User: The target is pyrrolidone-carboxylate peptidase from a Clostridiaceae bacterium.

Target sequence: MKILLTAFEPFGGEAKNSALEAMRACDMSGLSAEVRQLEVPTVFYESIKVVKEAMQAFRPDAVLCLGQAGGRSGLTPERVAININDAYIPDNAGWQPLNESIVADGPAAYFSSLPIKTMVASIQKAGVPASVSNTAGTFVCNHLMYGVLHILALSCNTCIGGFMHLPYLTEQATDRPNMASLSLEDQVRGLRAALSAIIDHCKTRLPTPLVFNSLEREKPS

Starting binder: GDDEERMKRIQKLQKRHERRLEKYWKEFEKEEEEIPDDNEEEREEVAKMIMEAVYDDQRRFEREFIRMFGDNEDNRFLFFALFQ

Backbone model:
């Protein structure tokens, strides 16, 4: 069982990205999977290219991409990516696409094929707040999620993929009154629980047909 | 303080945005259960509806944010932080 785990580099002049710190600090020992970590540039299109090359080289069974979302109070697996780049600020290379398609003539949206509701339940059981997010925005995080799901939709394999946002670390919020945060320890514990949920899902599922990724929606019993 | 009050107003606006999307997703889940698996055209129409709903709500949130707080570099960065 192979998982490609990605996290975006710091952005906006900040020294840290909570997703990158949590990925680096997460102990993969005892997981029933080979986890390969990848730091991804916060750059439109280059991010997809980097992850695509890693997917081709590693051939994972699952891809989990991570990013930082300030202002959120828990770990949030993303339900959907939309075929829109609409950047409110430039990326790390100075690109600022406004209302453009990610893939010309591509589908308007992809659902995560990860077991996002089971991931939330697993994170919550580990004592970490989590919920399903209904928008990944229209910056590089949504862009990468869409790109990964589009690559998977065009392939003839059973690899699943999606995105999870992580809140600020506690030290990123100390001088920002009422800004939500989670400690690195909590974010790492939640990330490990999310990975365990993905591993368990992959061990118990049958191969699915290559269709719109919404067919892998998690449902109770 | 003014910073605390500002953050409370931002949080209220964010919750309104989240509630609108949650209501949409509850309705979408009901409707999607009725779509045949072998109808690619209908699935793509649903995907377009999803994209429009998510993007339109984000643009509405952005407009409401700018109206309340103004359009400057600090506020754009704060708004971006909410949607990284």
């Amino acid at each position: 069982m192979k998982i490609l785990l990605t996290a975006f580099e710091p952005f906006g002049g900040e020294a840290k990205n909570s997703a990158l710190e949590a990925m680096r600090a997460c102990d993969m020992s005892g997981l029933s999977a080979e986890v390969r970590q990848l730091e991804v540039p916060t750059v439109f299109y280059e991010s997809i290219k980097v992850v695509k090359e890693a997917m081709q080289a590693f051939r994972p069974d699952a891809v989990l991409c991570l990013g930082q979302a300030g202002g959120r109070s828990g770990l949030t697996p993303e339900r959907v990516a939309i075929n829109i780049n609409d950047a409110y600020i430039p990326d790390n290379a100075g690109w600022q696409p406004l209302n453009e398609s990610i893939v010309a003539d591509g589908p308007a949206a992809y659902f995560s094929s990860l077991p996002i509701k089971t991931m939330v339940a697993s994170i919550q059981k580990a004592g970490v707040p989590a919920s399903v997010s209904n928008t990944a925005g229209t910056f590089v995080c949504n862009h990468l999620m869409y790109g990964v799901l589009h690559i998977l939709a065009l392939s003839c394999n059973t690899c699943i993929g999606g995105f999870m946002h992580l809140p600020y670390l506690t030290e990123q919020a100390t001088d920002r009154p009422n800004m939500a945060s989670l400690s690195l320890e909590d974010q790492v514990r939640g990330l490990r629980a999310a990975l365990s949920a993905i591993i368990d899902h992959c061990k118990t599922r049958l191969p699915t047909p290559l269709v719109f990724n919404s067919l892998e929606r998690e449902k109770p019993s | 303080g003014d910073d605390e009050e500002r953050m409370k107003r931002i949080q209220k606006l964010q919750k309104r945005h989240e509630r609108r999307l949650e209501k949409y997703w509850k309705e979408f889940e009901k409707e999607e259960e009725e779509i045949p698996d072998d109808n690619e055209e209908e699935r793509e129409e649903v995907a377009k509806m999803i994209m429009e709903a998510v993007y339109d709500d984000q643009r509405r949130f952005e407009r409401e944010f700018i109206r309340m707080f103004g359009d400057n570099e600090d506020n754009r960065f704060l708004f971006f932080a909410l949607f990284q």

Expert: All the structures and binding outcomes here are computed predictions, not measurements.

User: Would the F79D mutant bind the target better or worse than the starting design?

Expert: Worse, by prediction. F79, in the binder's third helix, lies against the target's Y88, whereas aspartate only grazes target G70. The pose shifts, and binder F80 loses its hold on target F11, I89 and F139. A short, charged side chain is probably a poor fit beside this largely hydrophobic patch. The starting sequence remains the working design.

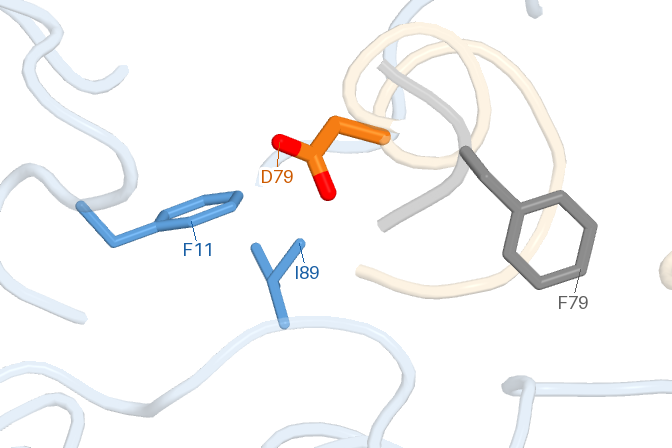
F79D near target F11 and I89, with the old binder laid onto the new pose, the old side chain gray, the new one orange and target residues blue. In every panel, a dashed line is a polar contact in that particular model; only those that persist from model to model count as bonds in the text.

User: How does D37E affect the thermodynamic favourability of binding?

Expert: It is predicted to be essentially unaffected. Position 37 sits in a binder loop, and neither acid makes lasting contact with the target. Adding a methylene while keeping the charge would be expected to matter little there. The swap is not kept.

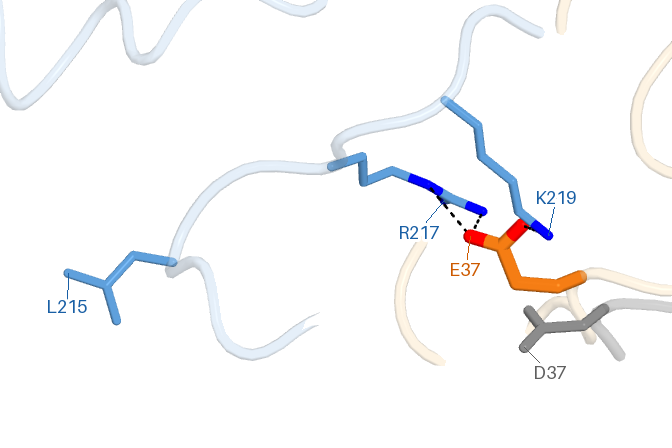
D37E with target L215, R217 and K219.

User: In which direction does A47H shift affinity?

Expert: Upward; predicted affinity rises. In the binder's second helix, A47 only brushes target A108 and A109. Histidine reaches target F111, and its ring plausibly adds packing that a methyl group cannot supply.

The binder's first helix also gains contacts: D3 with target P177, M7 with target M179, and a hydrogen bond from Q14 to the backbone of target G71. Binder E29 gives up its salt bridge to target K117, and binder Q58 leaves target T138. This mutant becomes the working design.

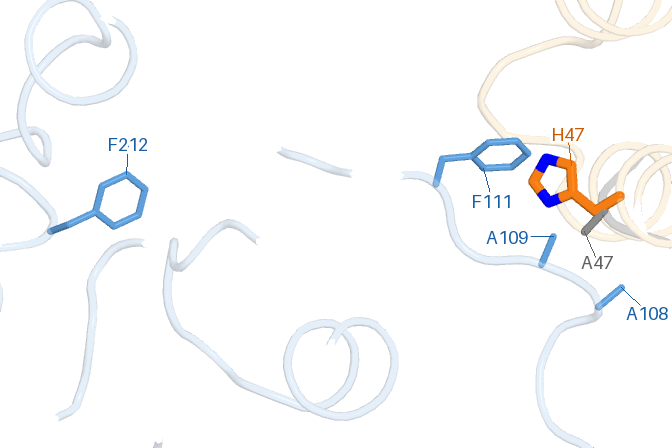
A47H with target A108, A109, F111 and F212.

User: Is the Q84T mutant a better binder than the working design?

Expert: No, it is predicted to be a poorer one. Q84, the binder's last residue, rests on target G137 and F139 and hydrogen-bonds to the backbone of target T138 and F139. Threonine loses these contacts and just skims target G70. Although polar, it is probably too short to reach the same backbone groups. Q84 stays.

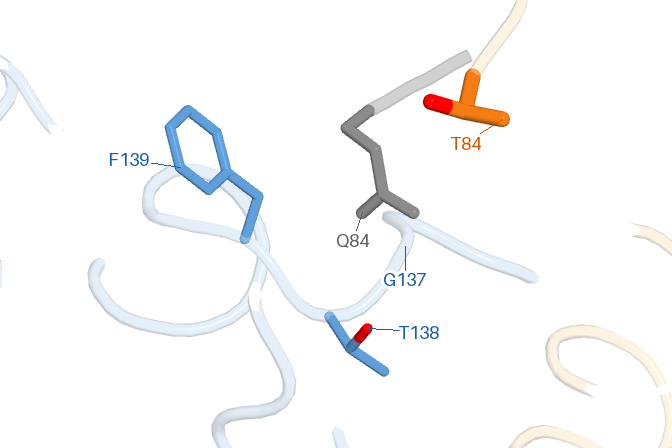
Q84T with target G137, T138 and F139.

User: What consequence does Q11M have for binding?

Expert: None to speak of in the prediction. Q11, in the binder's first helix, hydrogen-bonds to the backbone of target N178. Methionine cannot replace that bond and makes only glancing contact with target G71. The bond therefore seems to contribute little, perhaps because water can satisfy the same groups. The working design keeps Q11.

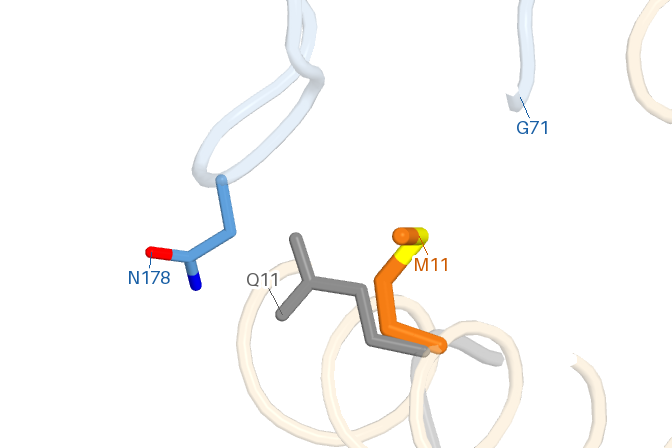
Q11M with target G71 and N178.

User: Would R76F bind better or worse than the working design?

Expert: It is predicted to bind worse. Arginine and phenylalanine both lean on target Y88 from the binder's third helix, so that contact doesn't explain the drop. Elsewhere, binder Q14 and L82 lose their hydrogen bonds to target G71, and binder F77 comes away from target F11. The cost may lie in how the surrounding residues settle. The swap is dropped.

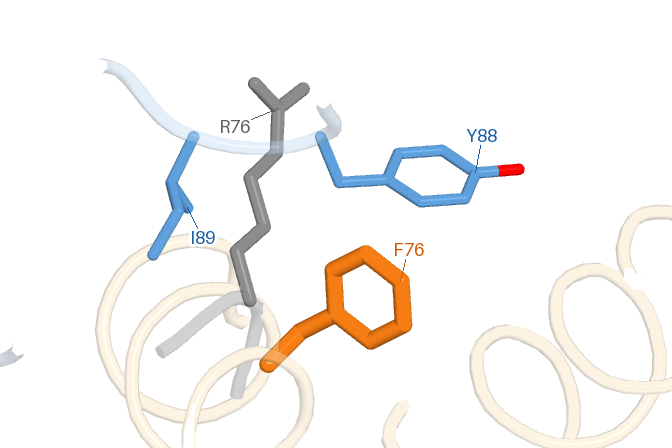
R76F with target Y88 and I89.

User: What does F79Y do to the favourability of binding?

Expert: It goes down in the prediction. In the working design, F79 no longer has a stable target contact, and tyrosine does reach target Y88. But binder F77 slips off target F11, binder L82 leaves target G70, and binder Q14 loses its bond to target G71. With aspartate also faring poorly, this position may prefer a wholly nonpolar side chain that helps seat the third helix. F79 is retained.

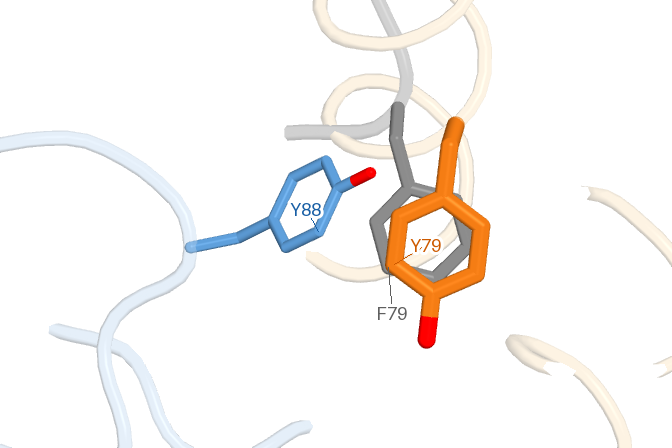
F79Y with target Y88.

User: Which way does I50E move affinity?

Expert: Sharply downward, according to the prediction. I50, in the binder's second helix, packs against target F111. Glutamate still touches that ring, but it brings a charge into a hydrophobic contact, where shedding water is probably costly. Binder W25 also loses target N134, and binder F77 and L82 lose contacts of their own. I50 stays.

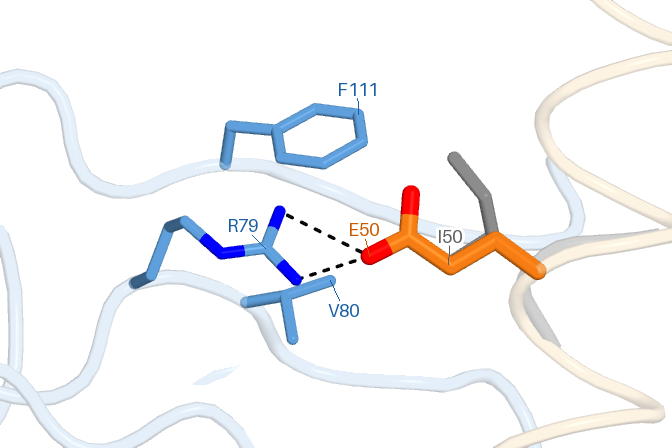
I50E with target R79, V80 and F111.

User: Does R76K make a better binder than the working design?

Expert: No, the modelled binding is poorer. Lysine preserves both the positive charge and the contact with target Y88. As with phenylalanine, though, binder Q14 loses target G71 and binder F77 loses target F11. Since neither a ring nor a charge alone is enough, arginine's flat, charged guanidinium may be what suits this spot, though the contacts don't show why. Arginine stays.

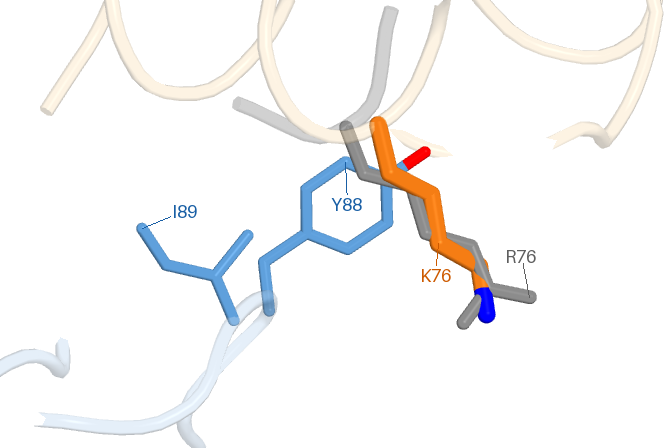
R76K with target Y88 and I89.

User: What happens to binding with L82A?

Expert: It is expected to become weaker. Near the end of the binder's third helix, L82 nestles against target G70, G71, Y168 and M179, and its backbone hydrogen-bonds to that of G71. Alanine retains just a light touch on target G70. Leucine's bulk probably both fills this space and positions the backbone for bonding. New contacts from the binder's first helix to target P177 and N178 don't make up the loss, and L82 is kept.

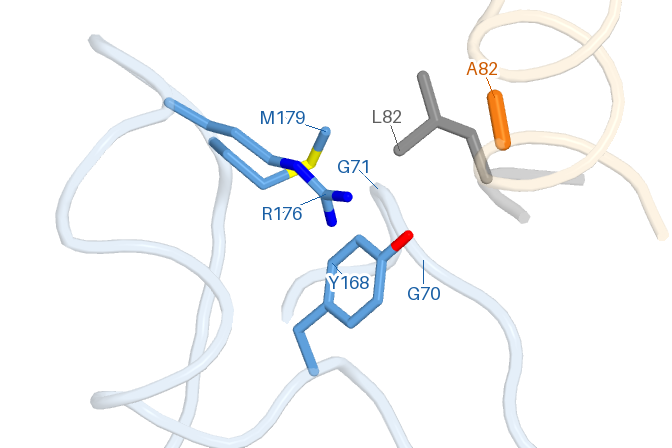
L82A with target G70, G71, Y168, R176 and M179.

User: Would E44V bind better or worse than the working design?

Expert: Much worse, the prediction says. E44, in the binder's second helix, hydrogen-bonds to the backbone of target A108. Valine cannot form that side-chain bond and finds no persistent contact. Losing this anchor is a likely cause, and valine's lower tendency to form helices may add to it. The working design keeps E44.

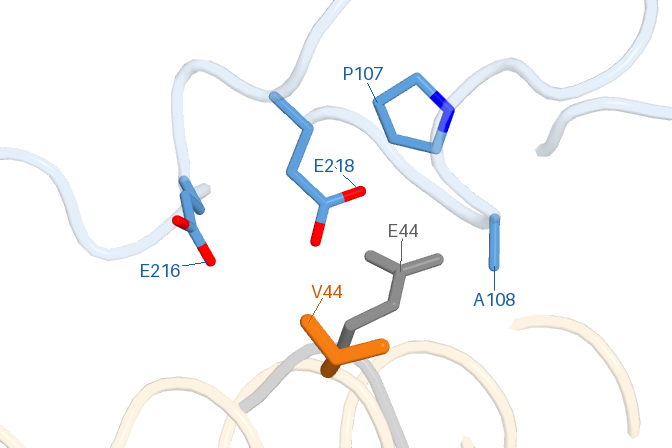
E44V with target P107, A108, E216 and E218.

User: How is the favourability of binding affected by Y55K?

Expert: It is computed to fall steeply. From the binder's second helix, Y55 packs against target I84, D86, N99 and T138, and hydrogen-bonds to D86 and N99. With lysine, the complex has no reliably predicted arrangement, so the new contacts are unknown. One possibility is that a charged, flexible side chain covers the hydrophobic target I84 poorly, even with an acid nearby. The swap is not carried forward.

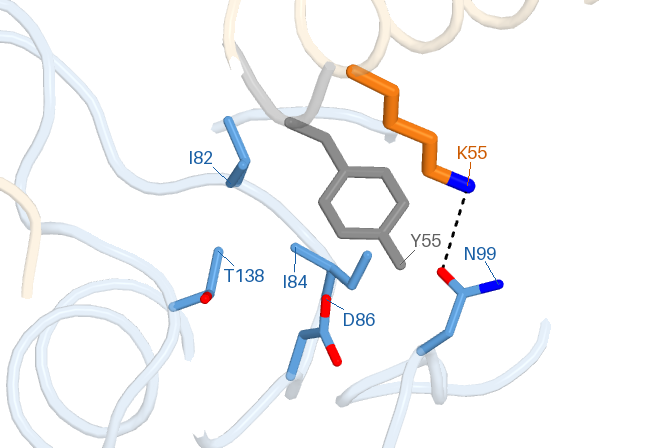
Y55K with target I82, I84, D86, N99 and T138.

User: Does Q84R shift affinity up or down?

Expert: Down; affinity is predicted to drop. Arginine loosely skirts target Q68, A69, F139, V140, C141 and H165, without glutamine's packing or its hydrogen bonds to the target backbone. Binder L82 also loses its packing on target G70 and G71. Together with the threonine result, this suggests that glutamine's length and neutral amide fit better than either a shorter or a longer, charged side chain. Q84 remains.

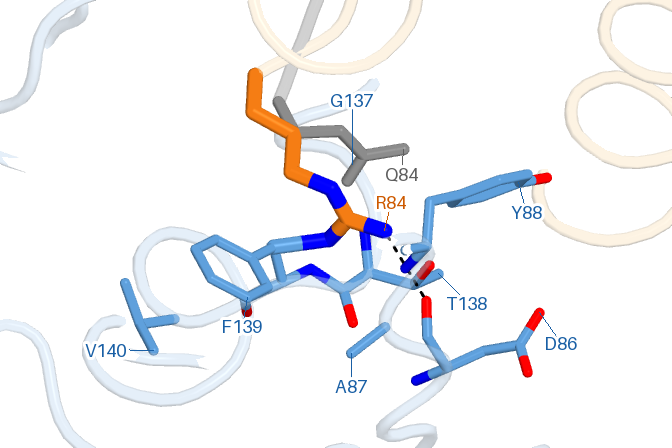
Q84R with target D86, A87, Y88, G137, T138, F139 and V140.

User: Is the L21E mutant a better binder than the working design?

Expert: No, it is predicted to be a far poorer one. L21, in the binder's first helix, sits snugly against target N134 and T135, while glutamate hardly engages them. Binder I50 also loses target F111. Asparagine and threonine are polar, but leucine probably covers their carbon atoms in a way that a water-seeking carboxylate cannot. L21 stays.

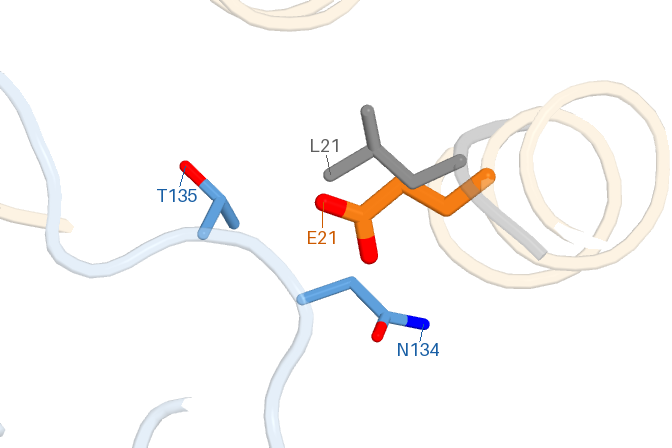
L21E with target N134 and T135.

User: What consequence does L78Y have for binding?

Expert: Predicted binding is about unchanged. L78, in the binder's third helix, only grazes target R176. Tyrosine reaches target M179, but binder M7 loses that same residue, so this may be an exchange of contacts with no net gain. Binder F77 loses target F11 here too, which suggests that this loss alone doesn't explain the weaker mutants. The swap is not adopted.

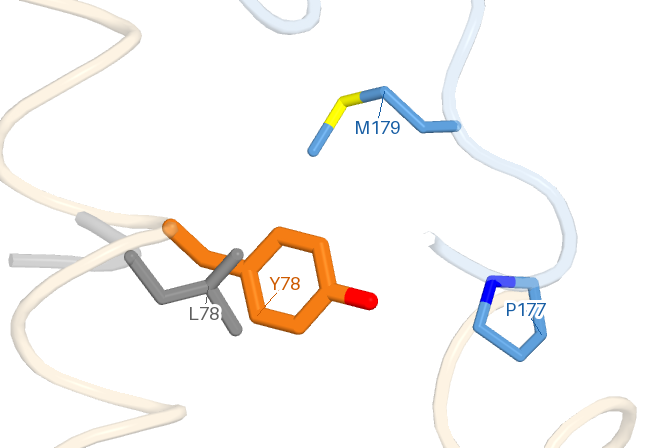
L78Y near target P177 and M179, with the old binder laid onto the new pose.

User: Would F80V bind better or worse than the working design?

Expert: Better, by prediction. F80, in the binder's third helix, contacts target I89 and F139. Valine keeps both and also meets target F11 and Y88. A compact hydrophobic side chain may settle into this aromatic cluster more readily than another ring does. Binder E4 gains target P177, while binder Q84 loses its bond to the backbone of target T138. The working design now carries both A47H and F80V.

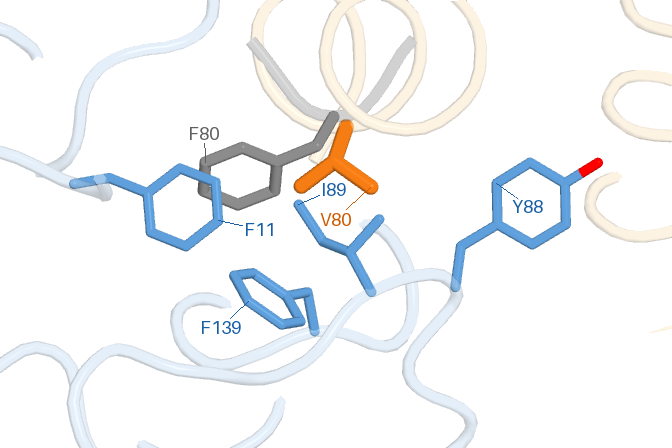
F80V with target F11, Y88, I89 and F139.

User: How does Y55L affect the favourability of binding?

Expert: It stays about level in the prediction. Leucine keeps the packing on target I84 but gives up tyrosine's contacts with target D86, N99 and T138. Binder R59 now forms a salt bridge with target D86 and a hydrogen bond to target N99, which may compensate. Set beside lysine, this suggests that hydrophobic cover for target I84 matters more than the ring or its hydroxyl. The working design keeps Y55.

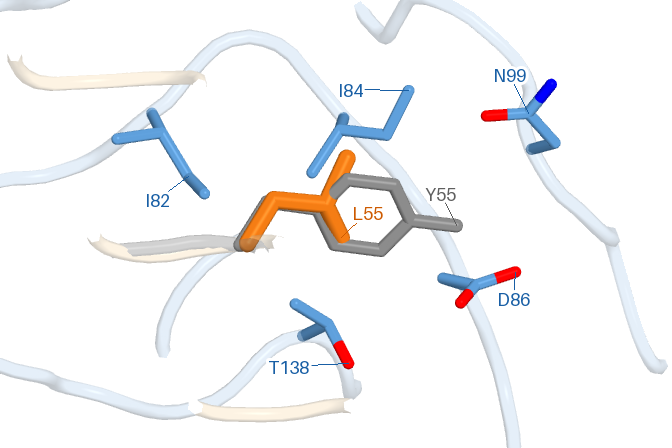
Y55L with target I82, I84, D86, N99 and T138.

User: In which direction does Q58S shift affinity?

Expert: Neither; predicted affinity is about the same. In the binder's second helix, Q58 only brushes target T135, G137 and T138, and serine is similarly loose against target Y88 and T138. There seems to be little to lose by shortening it, although binder Q84 trades its packing on target F139 for hydrogen bonds to target T138. The swap is not kept.

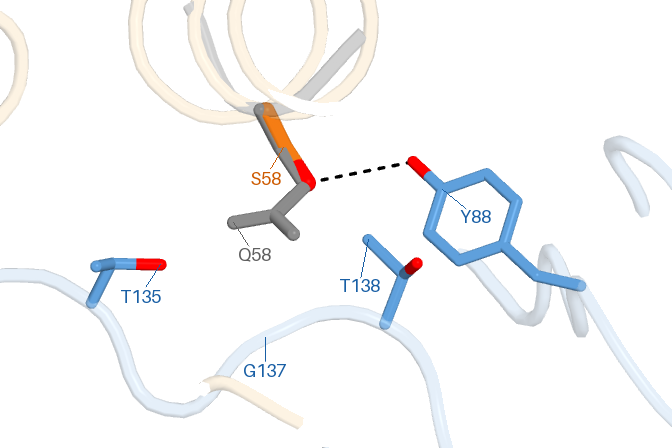
Q58S with target Y88, T135, G137 and T138.

User: Which design comes out best overall?

Expert: The one carrying A47H and F80V. It is predicted to bind far better than the starting design, and its interface is modelled with confidence.

Final binder: GDDEERMKRIQKLQKRHERRLEKYWKEFEKEEEEIPDDNEEEREEVHKMIMEAVYDDQRRFEREFIRMFGDNEDNRFLFVALFQ

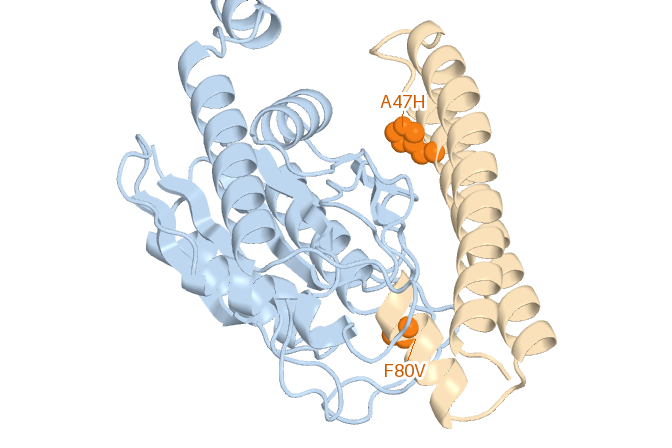
The whole final complex, with the target pale blue, the binder pale orange and the side chains that differ from the start shown as orange spheres.

User: What does this target want from a binder?

Expert: The predictions favor covering target F111 with hydrophobic or ring-shaped side chains, here binder I50 and H47, with W25 alongside. They favor leucine at binder position 21 against target N134 and T135, and a hydrogen-bonding side chain such as binder E44 at the backbone of target A108. Binder position 55 does best with a sizeable hydrophobic group on target I84, either tyrosine or leucine.

In the binder's third helix, they favor compact V80 among target F11, Y88, I89 and F139, and the bulk of L82 against target G70, G71, Y168 and M179. Binder R76 and F79 beside target Y88, and binder Q84 at the backbone of target F139, are each preferred to the alternatives tried. Binder positions 11, 37, 58 and 78 tolerate the swaps made there.

Above all, the predictions argue against acids at binder positions 21 and 50, lysine at 55 and valine at 44. They also caution against judging a swap by its own contact, since a side chain can keep or gain one while the interface loosens elsewhere.